# Reshaping a helical minibinder for a bacterial PH domain-containing protein

Our starting design is an 86-residue minibinder with four helices, laid against the strands and nearby loops of a PH domain-containing protein from Rhodobacterales. The structures are models, and calculation alone decides whether a change helps, harms or preserves binding.

The target sequence: MEKFNFIVDVMNNGPIERMESFVHEEFLFFKEYGMQDRGEWLSEIRELVEGDWQFKEPNLVAENEDVLVFNHIVLDDGQKFRVTAVNFSKDGQTWRLSTHRTLIKD

The starting binder: DDDDRRDRDRRRRDRRYFRSEEDLEERYEVLKEFFEGLEEAAEEGKPVEALIDLAKAGFKDLLRALLAGGDVPPEIRESVREFLAQ

The predicted pose of the binder on its target:
């Protein structure tokens, strides 16, 4: 629960510098059609945090010392998606991330 | 239109670590199956420990697909192998 709450709070409320100390120097984000390293990922989420980003319906699925699984809702081009994130830690820092989104039909 | 440019900029910055479109599609299928299986287990009410195990196993499958199909820099390849050794 601790990492989940921290991530949600930083992304919603900032400042992004709170995240930087918790992201491993060897961080990799495995996207559906690409990959980002630490610098690339932090640059992208800085734009979100400094804008008006807010997690919509963040939901914890599973968490222990090493793994965090959660999902949340994203609206994109008038469509609603559930995004599921799997996050792995190393030495208490975010080390590996992968996400997948699924269209939600109402 | 600035929305179109912004979307393209985000996508073009993604790393291309795959030798071909076929390798990229294979990775996407592994990723899709991984998340669908994890989400199904969560909806079925599987215990947290089982969901953690599924996340680890599926992520290893994703990393294996990356190594098999990709032209991955040596430092990234070694880091990926470290995860697989767990």
């Amino acid at each position: 629960m601790e990492k989940f709450n921290f991530i949600v709070d930083v992304m919603n409320n900032g400042p992004i510098e709170r995240m930087e100390s918790f992201v491993h120097e060897e961080f990799l984000f495995f996207k559906e059609y690409g990959m980002q390293d630490r610098g690339e990922w932090l640059s992208e989420i800085r734009e979100l945090v400094e804008g008006d980003w807010q997690f919509k319906e963040p939901n914890l699925v599973a968490e222990n010392e090493d793994v965090l699984v959660f999902n949340h809702i994203v609206l994109d081009d008038g469509q609603k998606f559930r995004v599921t994130a799997v996050n792995f830690s190393k030495d208490g820092q975010t080390w590996r991330l992968s996400t997948h989104r699924t269209l939600i039909k109402d | 239109d600035d929305d179109d440019r912004r979307d393209r900029d985000r996508r073009r910055r993604d790393r291309r670590y795959f030798r071909s479109e076929e390798d990229l599609e294979e990775r996407y299928e592994v990723l899709k199956e991984f998340f669908e299986g994890l989400e199904e287990a969560a909806e079925e009410g599987k215990p947290v420990e089982a969901l953690i195990d599924l996340a680890k196993a599926g992520f290893k499958d994703l990393l294996r697909a990356l190594l098999a199909g990709g032209d991955v820099p040596p430092e990234i390849r070694e880091s990926v192998r470290e995860f697989l050794a767990q």

Helix 1 lies beside target Gly34 and Met35. Helix 2 runs from target Tyr33 across the sheet, setting binder Phe35 on target Thr84, Val86 and Ser98 through His100. Helix 3 places binder Phe59 among target Phe30, Phe88, Arg96 and Ser98, and helix 4 reaches target Trp95.

Substitutions are always in the binder. We compare each mutant with the template, meaning the best design so far.

## 1. K56R/V80T

Binder Lys56 rests on target Val67, while Val80 grazes target Phe30 and Arg96. Predicted affinity is essentially unchanged, so the template stays. Arg56 adds a salt bridge to target Asp66 and contact with Phe88, and Thr80 hydrogen-bonds to target Arg96. But the pose shifts and other contacts disappear, perhaps cancelling these gains.

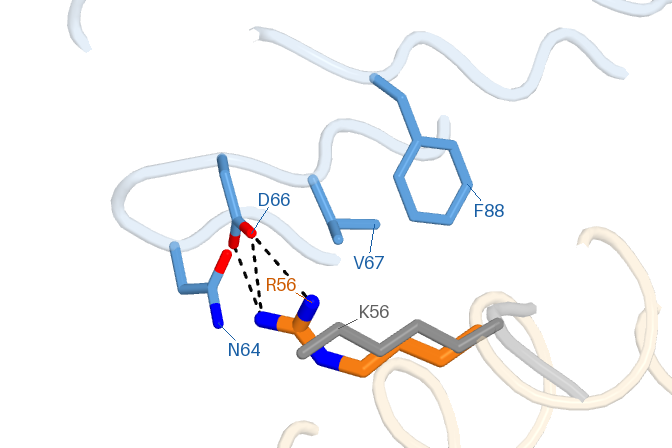
K56R near target Asp66, Val67 and Phe88, with the old side chain gray, the new one orange and target residues blue. Throughout, dashed lines are the polar contacts of just the one model drawn; only those that persist from model to model count as bonds in the text.

## 2. R27Q/L51A/A55E/F59I

Binder Arg27 hydrogen-bonds to the backbone of target Lys31, and Leu51 touches target Ala62. Ala55 skims target Val67, Val69, Val86 and Phe88, next to Phe59's site. This mutant is predicted to bind far worse, with no reliable pose. A carboxylate facing that greasy patch and the loss of an aromatic ring are plausible causes, though we cannot separate the four substitutions.

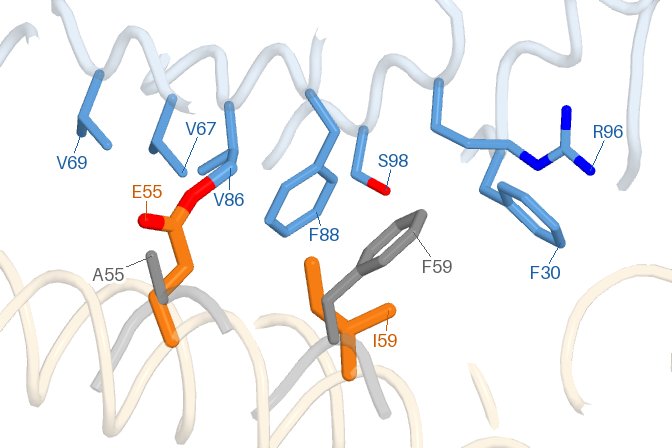
F59I and A55E by target Phe30, Val67, Val86 and Phe88.

## 3. E39R/D53E

Binder Glu39 hydrogen-bonds to target Thr84; Asp53 has no persistent partner. The calculation is indifferent, and we keep the template. Neither new side chain holds a steady target contact, suggesting that the hydrogen bond is dispensable.

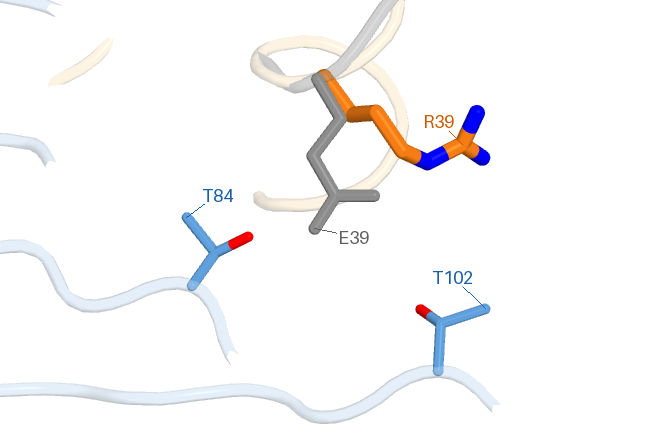
E39R beside target Thr84 and Thr102.

## 4. L31K/F34Y/F35Y/F59V

Binder Leu31 lies against target Glu32 and His100, Phe34 touches target Val86, and Phe35 and Phe59 cover the sheet. Predicted affinity is lower. In a shifted pose, Lys31 hydrogen-bonds to the backbone of target Thr99 and Tyr35 to target Ser98, but Tyr34 nearly leaves target Val86, and Val59 misses target Phe30 and Arg96. The new polar bonds probably cannot repay the lost packing.

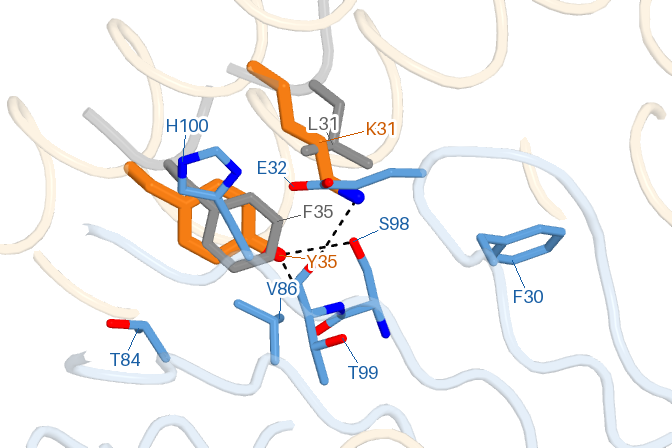
F35Y and L31K near target Glu32, Ser98, Thr99 and His100.

## 5. D14F

Binder Asp14, on helix 1, touches only target Gly34. The mutant is predicted to bind better and becomes the template. Phe14 spreads over target Tyr33, Gly34 and Met35. Glycine leaves its backbone exposed, and a flat ring likely covers that surface better than a carboxylate that prefers water. Elsewhere, binder Glu25 gains a hydrogen bond to target Tyr33, and binder Arg13 pairs with target Glu40.

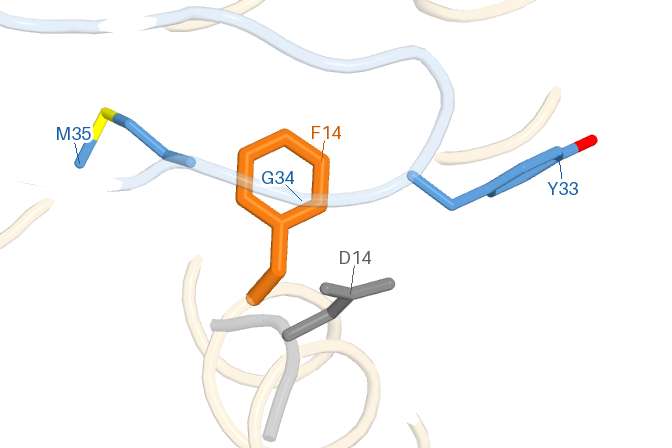
D14F at target Tyr33, Gly34 and Met35, with the old binder laid onto the new pose.

## 6. E43R/F83M

Binder Glu43 brushes target Arg82, and Phe83 sits against target Phe88 and Trp95. The calculation disfavors this pair. Arg43 finds no lasting partner, while Met83 keeps both aromatic neighbors and adds target Arg96. A flexible chain may fit those rings less well, or Arg43 may be repelled by target Arg82. Some distant contacts with target Tyr33 also fade.

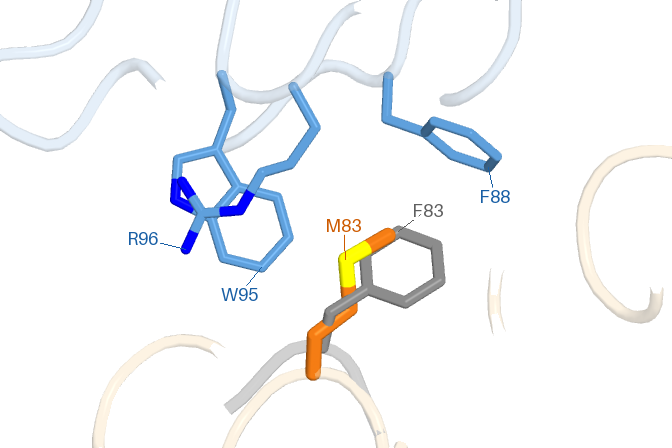
F83M beside target Phe88, Trp95 and Arg96.

## 7. F14L/E25F/L51F/I76W

Binder Phe14 covers target Tyr33 through Met35, and Glu25 hydrogen-bonds to that tyrosine. Leu51 touches target Ala62, and Ile76 target Met35. Predicted affinity falls sharply. Phe51 and Trp76 reach more of the target, but Leu14 retains only target Tyr33 and Phe25 has no stable contact. Uncovering that patch probably contributes, and the larger side chains may add crowding.

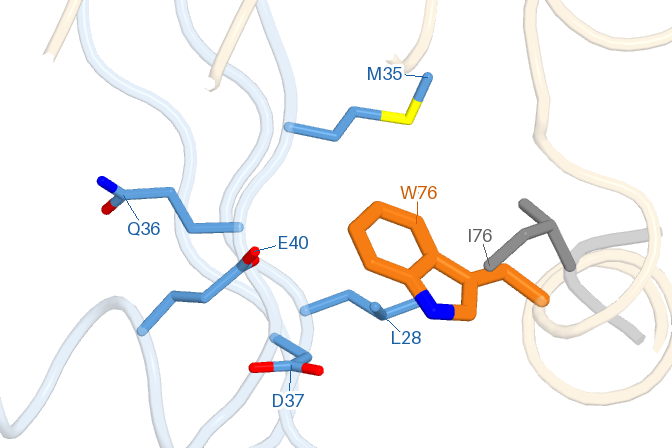
I76W near target Leu28, Met35, Gln36 and Asp37.

## 8. R27Y/L66F

Binder Arg27 hydrogen-bonds to the backbone of target Lys31 and Glu32, and Leu66 leans on target Phe30. The calculation favors this mutant, our new template. Tyr27 makes only glancing contact here, whereas Phe66 spans target Phe30 and Met35. Aromatic packing on those hydrophobic side chains is an attractive explanation, but neither substitution is tested alone.

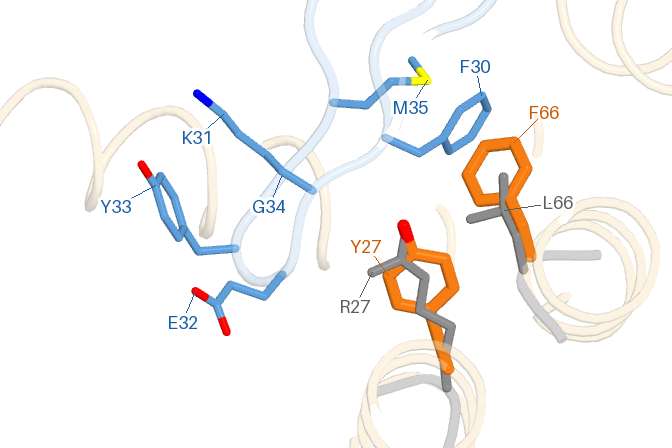
R27Y and L66F around target Phe30, Lys31 and Met35.

## 9. R10H/A55Y

Binder Arg10 touches target Gln36 and forms a salt bridge with Glu44, although it also lies near the target's positive Lys31. Ala55 sits just above the sheet. The pair is strongly disfavored by the calculation, which finds no trustworthy pose. Both mutants that enlarge Ala55 have ended this way, hinting at limited room, although both carry other substitutions.

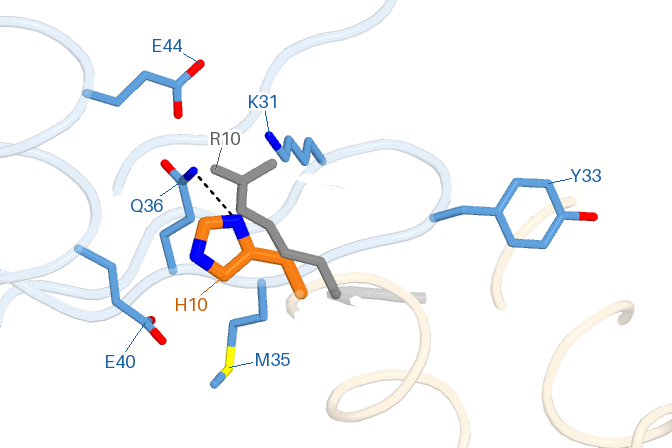
R10H near target Lys31, Gln36 and Glu44.

## 10. L63F/S79R

Binder Leu63 contacts target Phe30, and Ser79 hydrogen-bonds to target Arg96 through both backbone and side chain. This mutant is predicted to bind worse. Arg79 keeps the backbone bond and reaches target Glu26 and Leu28. Phe63 adds target Arg96, but binder Phe59 loses target Phe30. The extra ring may displace its neighbor, and adjacent arginines may repel.

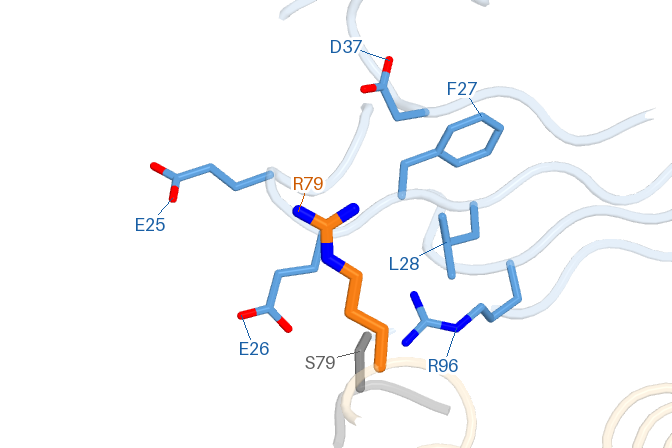
S79R beside target Glu26, Leu28 and Arg96.

## 11. L31H

Binder Leu31 now touches target Lys31, Glu32 and His100. Predicted affinity holds level, and the substitution is set aside. His31 preserves those contacts and adds hydrogen bonds to target Ser98 and the Thr99 backbone. Their benefit may merely offset the cost of taking a polar ring out of water.

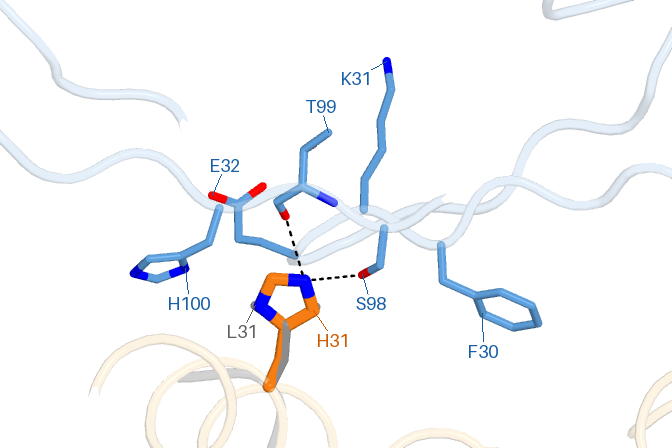
L31H among target Lys31, Glu32, Ser98, Thr99 and His100.

## 12. Y17R/F35L

Binder Tyr17 rests on target Met35, and Phe35 covers the sheet from target Thr84 to His100. Here predicted affinity drops. Both replacements keep the same partners, so their contacts alone do not explain it. They may fill the space less well than rings do; binder Phe59 also loses target Ser98.

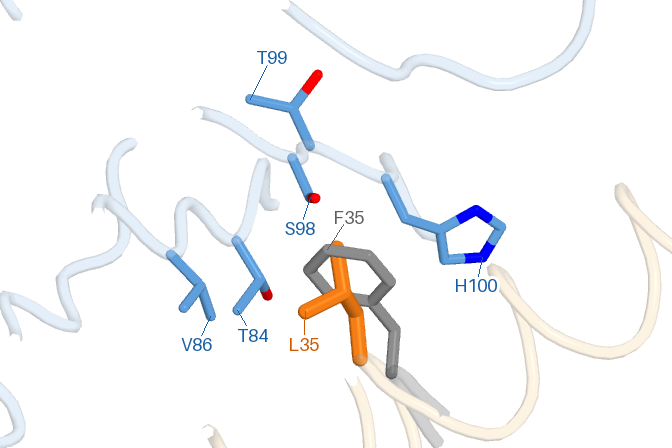
F35L over target Thr84, Val86, Ser98, Thr99 and His100.

## 13. K32R/S79I

Binder Lys32 grazes target His100, and Ser79 again has its hydrogen bonds to target Arg96. The mutant is predicted to bind about as well, leaving the template in place. Arg32 stays peripheral, while Ile79 retains the backbone bond and meets target Glu26 and Leu28. The serine hydroxyl therefore seems replaceable, and its loss alone is unlikely to explain mutant 10.

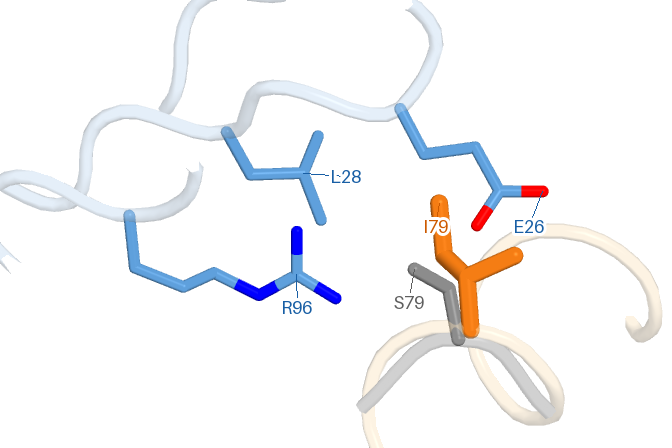
S79I beside target Glu26, Leu28 and Arg96.

## 14. R6Y/R10E/L31H/K56R

Binder Arg6 and Arg10 form salt bridges with target Glu47 and Glu44, respectively. Leu31 lies against target Lys31, Glu32 and His100, and Lys56 against target Val67. Predicted affinity is higher, and all four substitutions enter the template.

Tyr6 settles on target Tyr33, and Glu10 pairs with target Lys31, turning a likely repulsion into attraction. His31 hydrogen-bonds to the backbone of target Thr99, and Arg56 moves onto target Phe88. Since L31H was neutral alone, and K56R neutral in an earlier pair, we might suspect positions 6 and 10, although the four could act together.

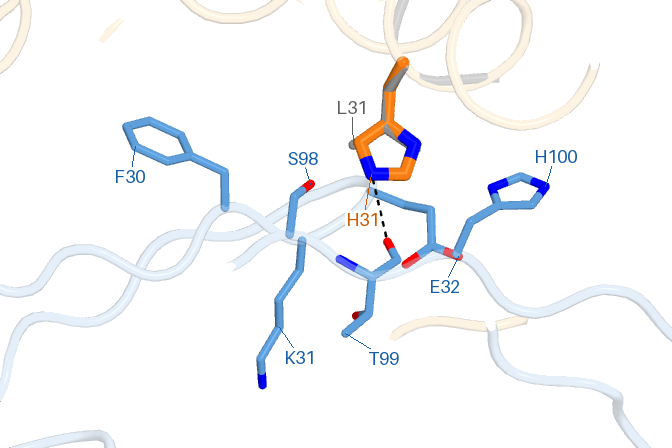
L31H by target Lys31, Glu32, Thr99 and His100.

## 15. F14S/F66I

Binder Phe14 lies across target Tyr33 through Met35, and Phe66 bridges target Phe30 and Met35. The calculation disfavors the mutant. Ile66 keeps both partners, but Ser14 touches only target Tyr33, and binder Tyr6 and Glu25 lose interactions with that residue. This fits the idea that a ring at position 14 steadies the whole patch, though F66I may contribute.

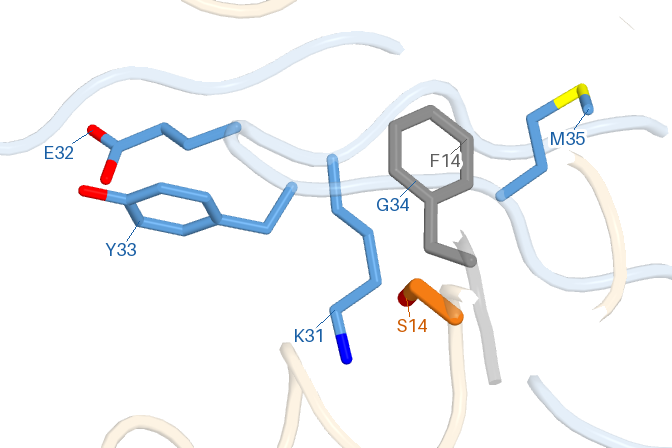
F14S at target Tyr33, Gly34 and Met35.

## 16. Y17T/F34W

Binder Tyr17 contacts target Met35, and Phe34 target Val86. The pair is predicted to bind worse. Trp34 extends to target Ser98, while Thr17 no longer holds the target. Lost cover over the methionine could be responsible, as could the bulk of tryptophan.

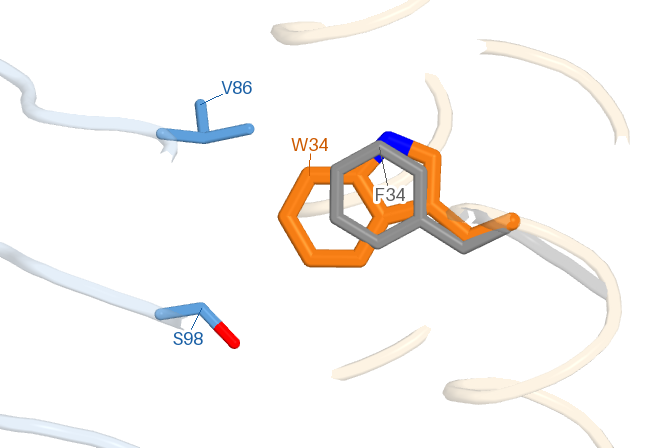
F34W beside target Val86 and Ser98.

## 17. L51I/E82A

Binder Leu51 touches target Ala62. Glu82 rests on target Trp95 and pairs with Lys90, but also approaches the target's negative Glu26. The calculation sees little difference, so the template stands. Ile51 adds target Val61, and Ala82 scarcely reaches target Trp95. Removing an attraction and a repulsion together may roughly balance.

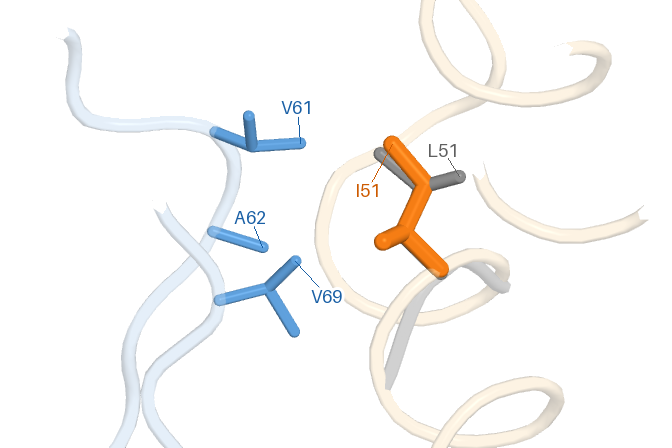
L51I near target Val61, Ala62 and Val69.

## The resulting design

The best design is mutant 14, carrying R6Y/R10E/D14F/R27Y/L31H/K56R/L66F. It has a confidently modelled interface and is predicted to bind far better than the start.

Its sequence: DDDDRYDRDERRRFRRYFRSEEDLEEYYEVHKEFFEGLEEAAEEGKPVEALIDLARAGFKDLLRAFLAGGDVPPEIRESVREFLAQ

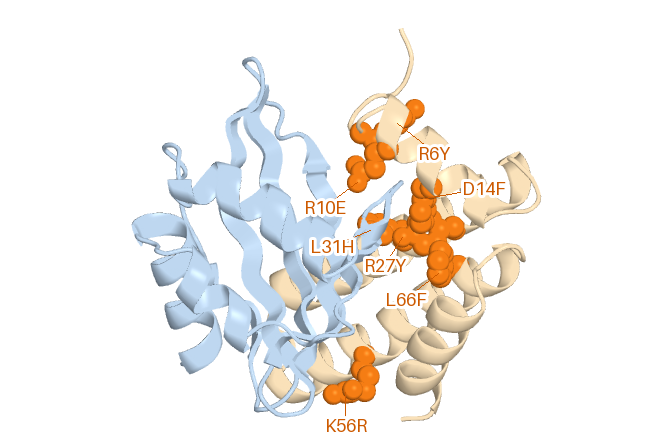
The final complex, with the target pale blue, the binder pale orange and side chains that differ from the start as orange spheres.

## What this target wants

The predictions favor aromatic cover over target Phe30 and Tyr33 through Met35. Binder Phe14 has the clearest support, since its substitution helps alone. Tyr6, Tyr17, Tyr27 and Phe66 accompany it, on evidence from combined substitutions, as does an acidic residue at binder position 10 facing target Lys31.

Across the target's sheet, the calculations favor retaining binder Phe34, Phe35, Phe59 and Phe83, with a medium aliphatic residue at 51 and leucine at 63. Binder position 31 accepts leucine or histidine, and 32, 39, 56 and 82 appear forgiving.

The modelled results argue against enlarging binder Ala55, shrinking the central rings, or trading hydrophobic packing for polar bonds. On this target, extra hydrogen bonds alone do not reliably raise predicted affinity.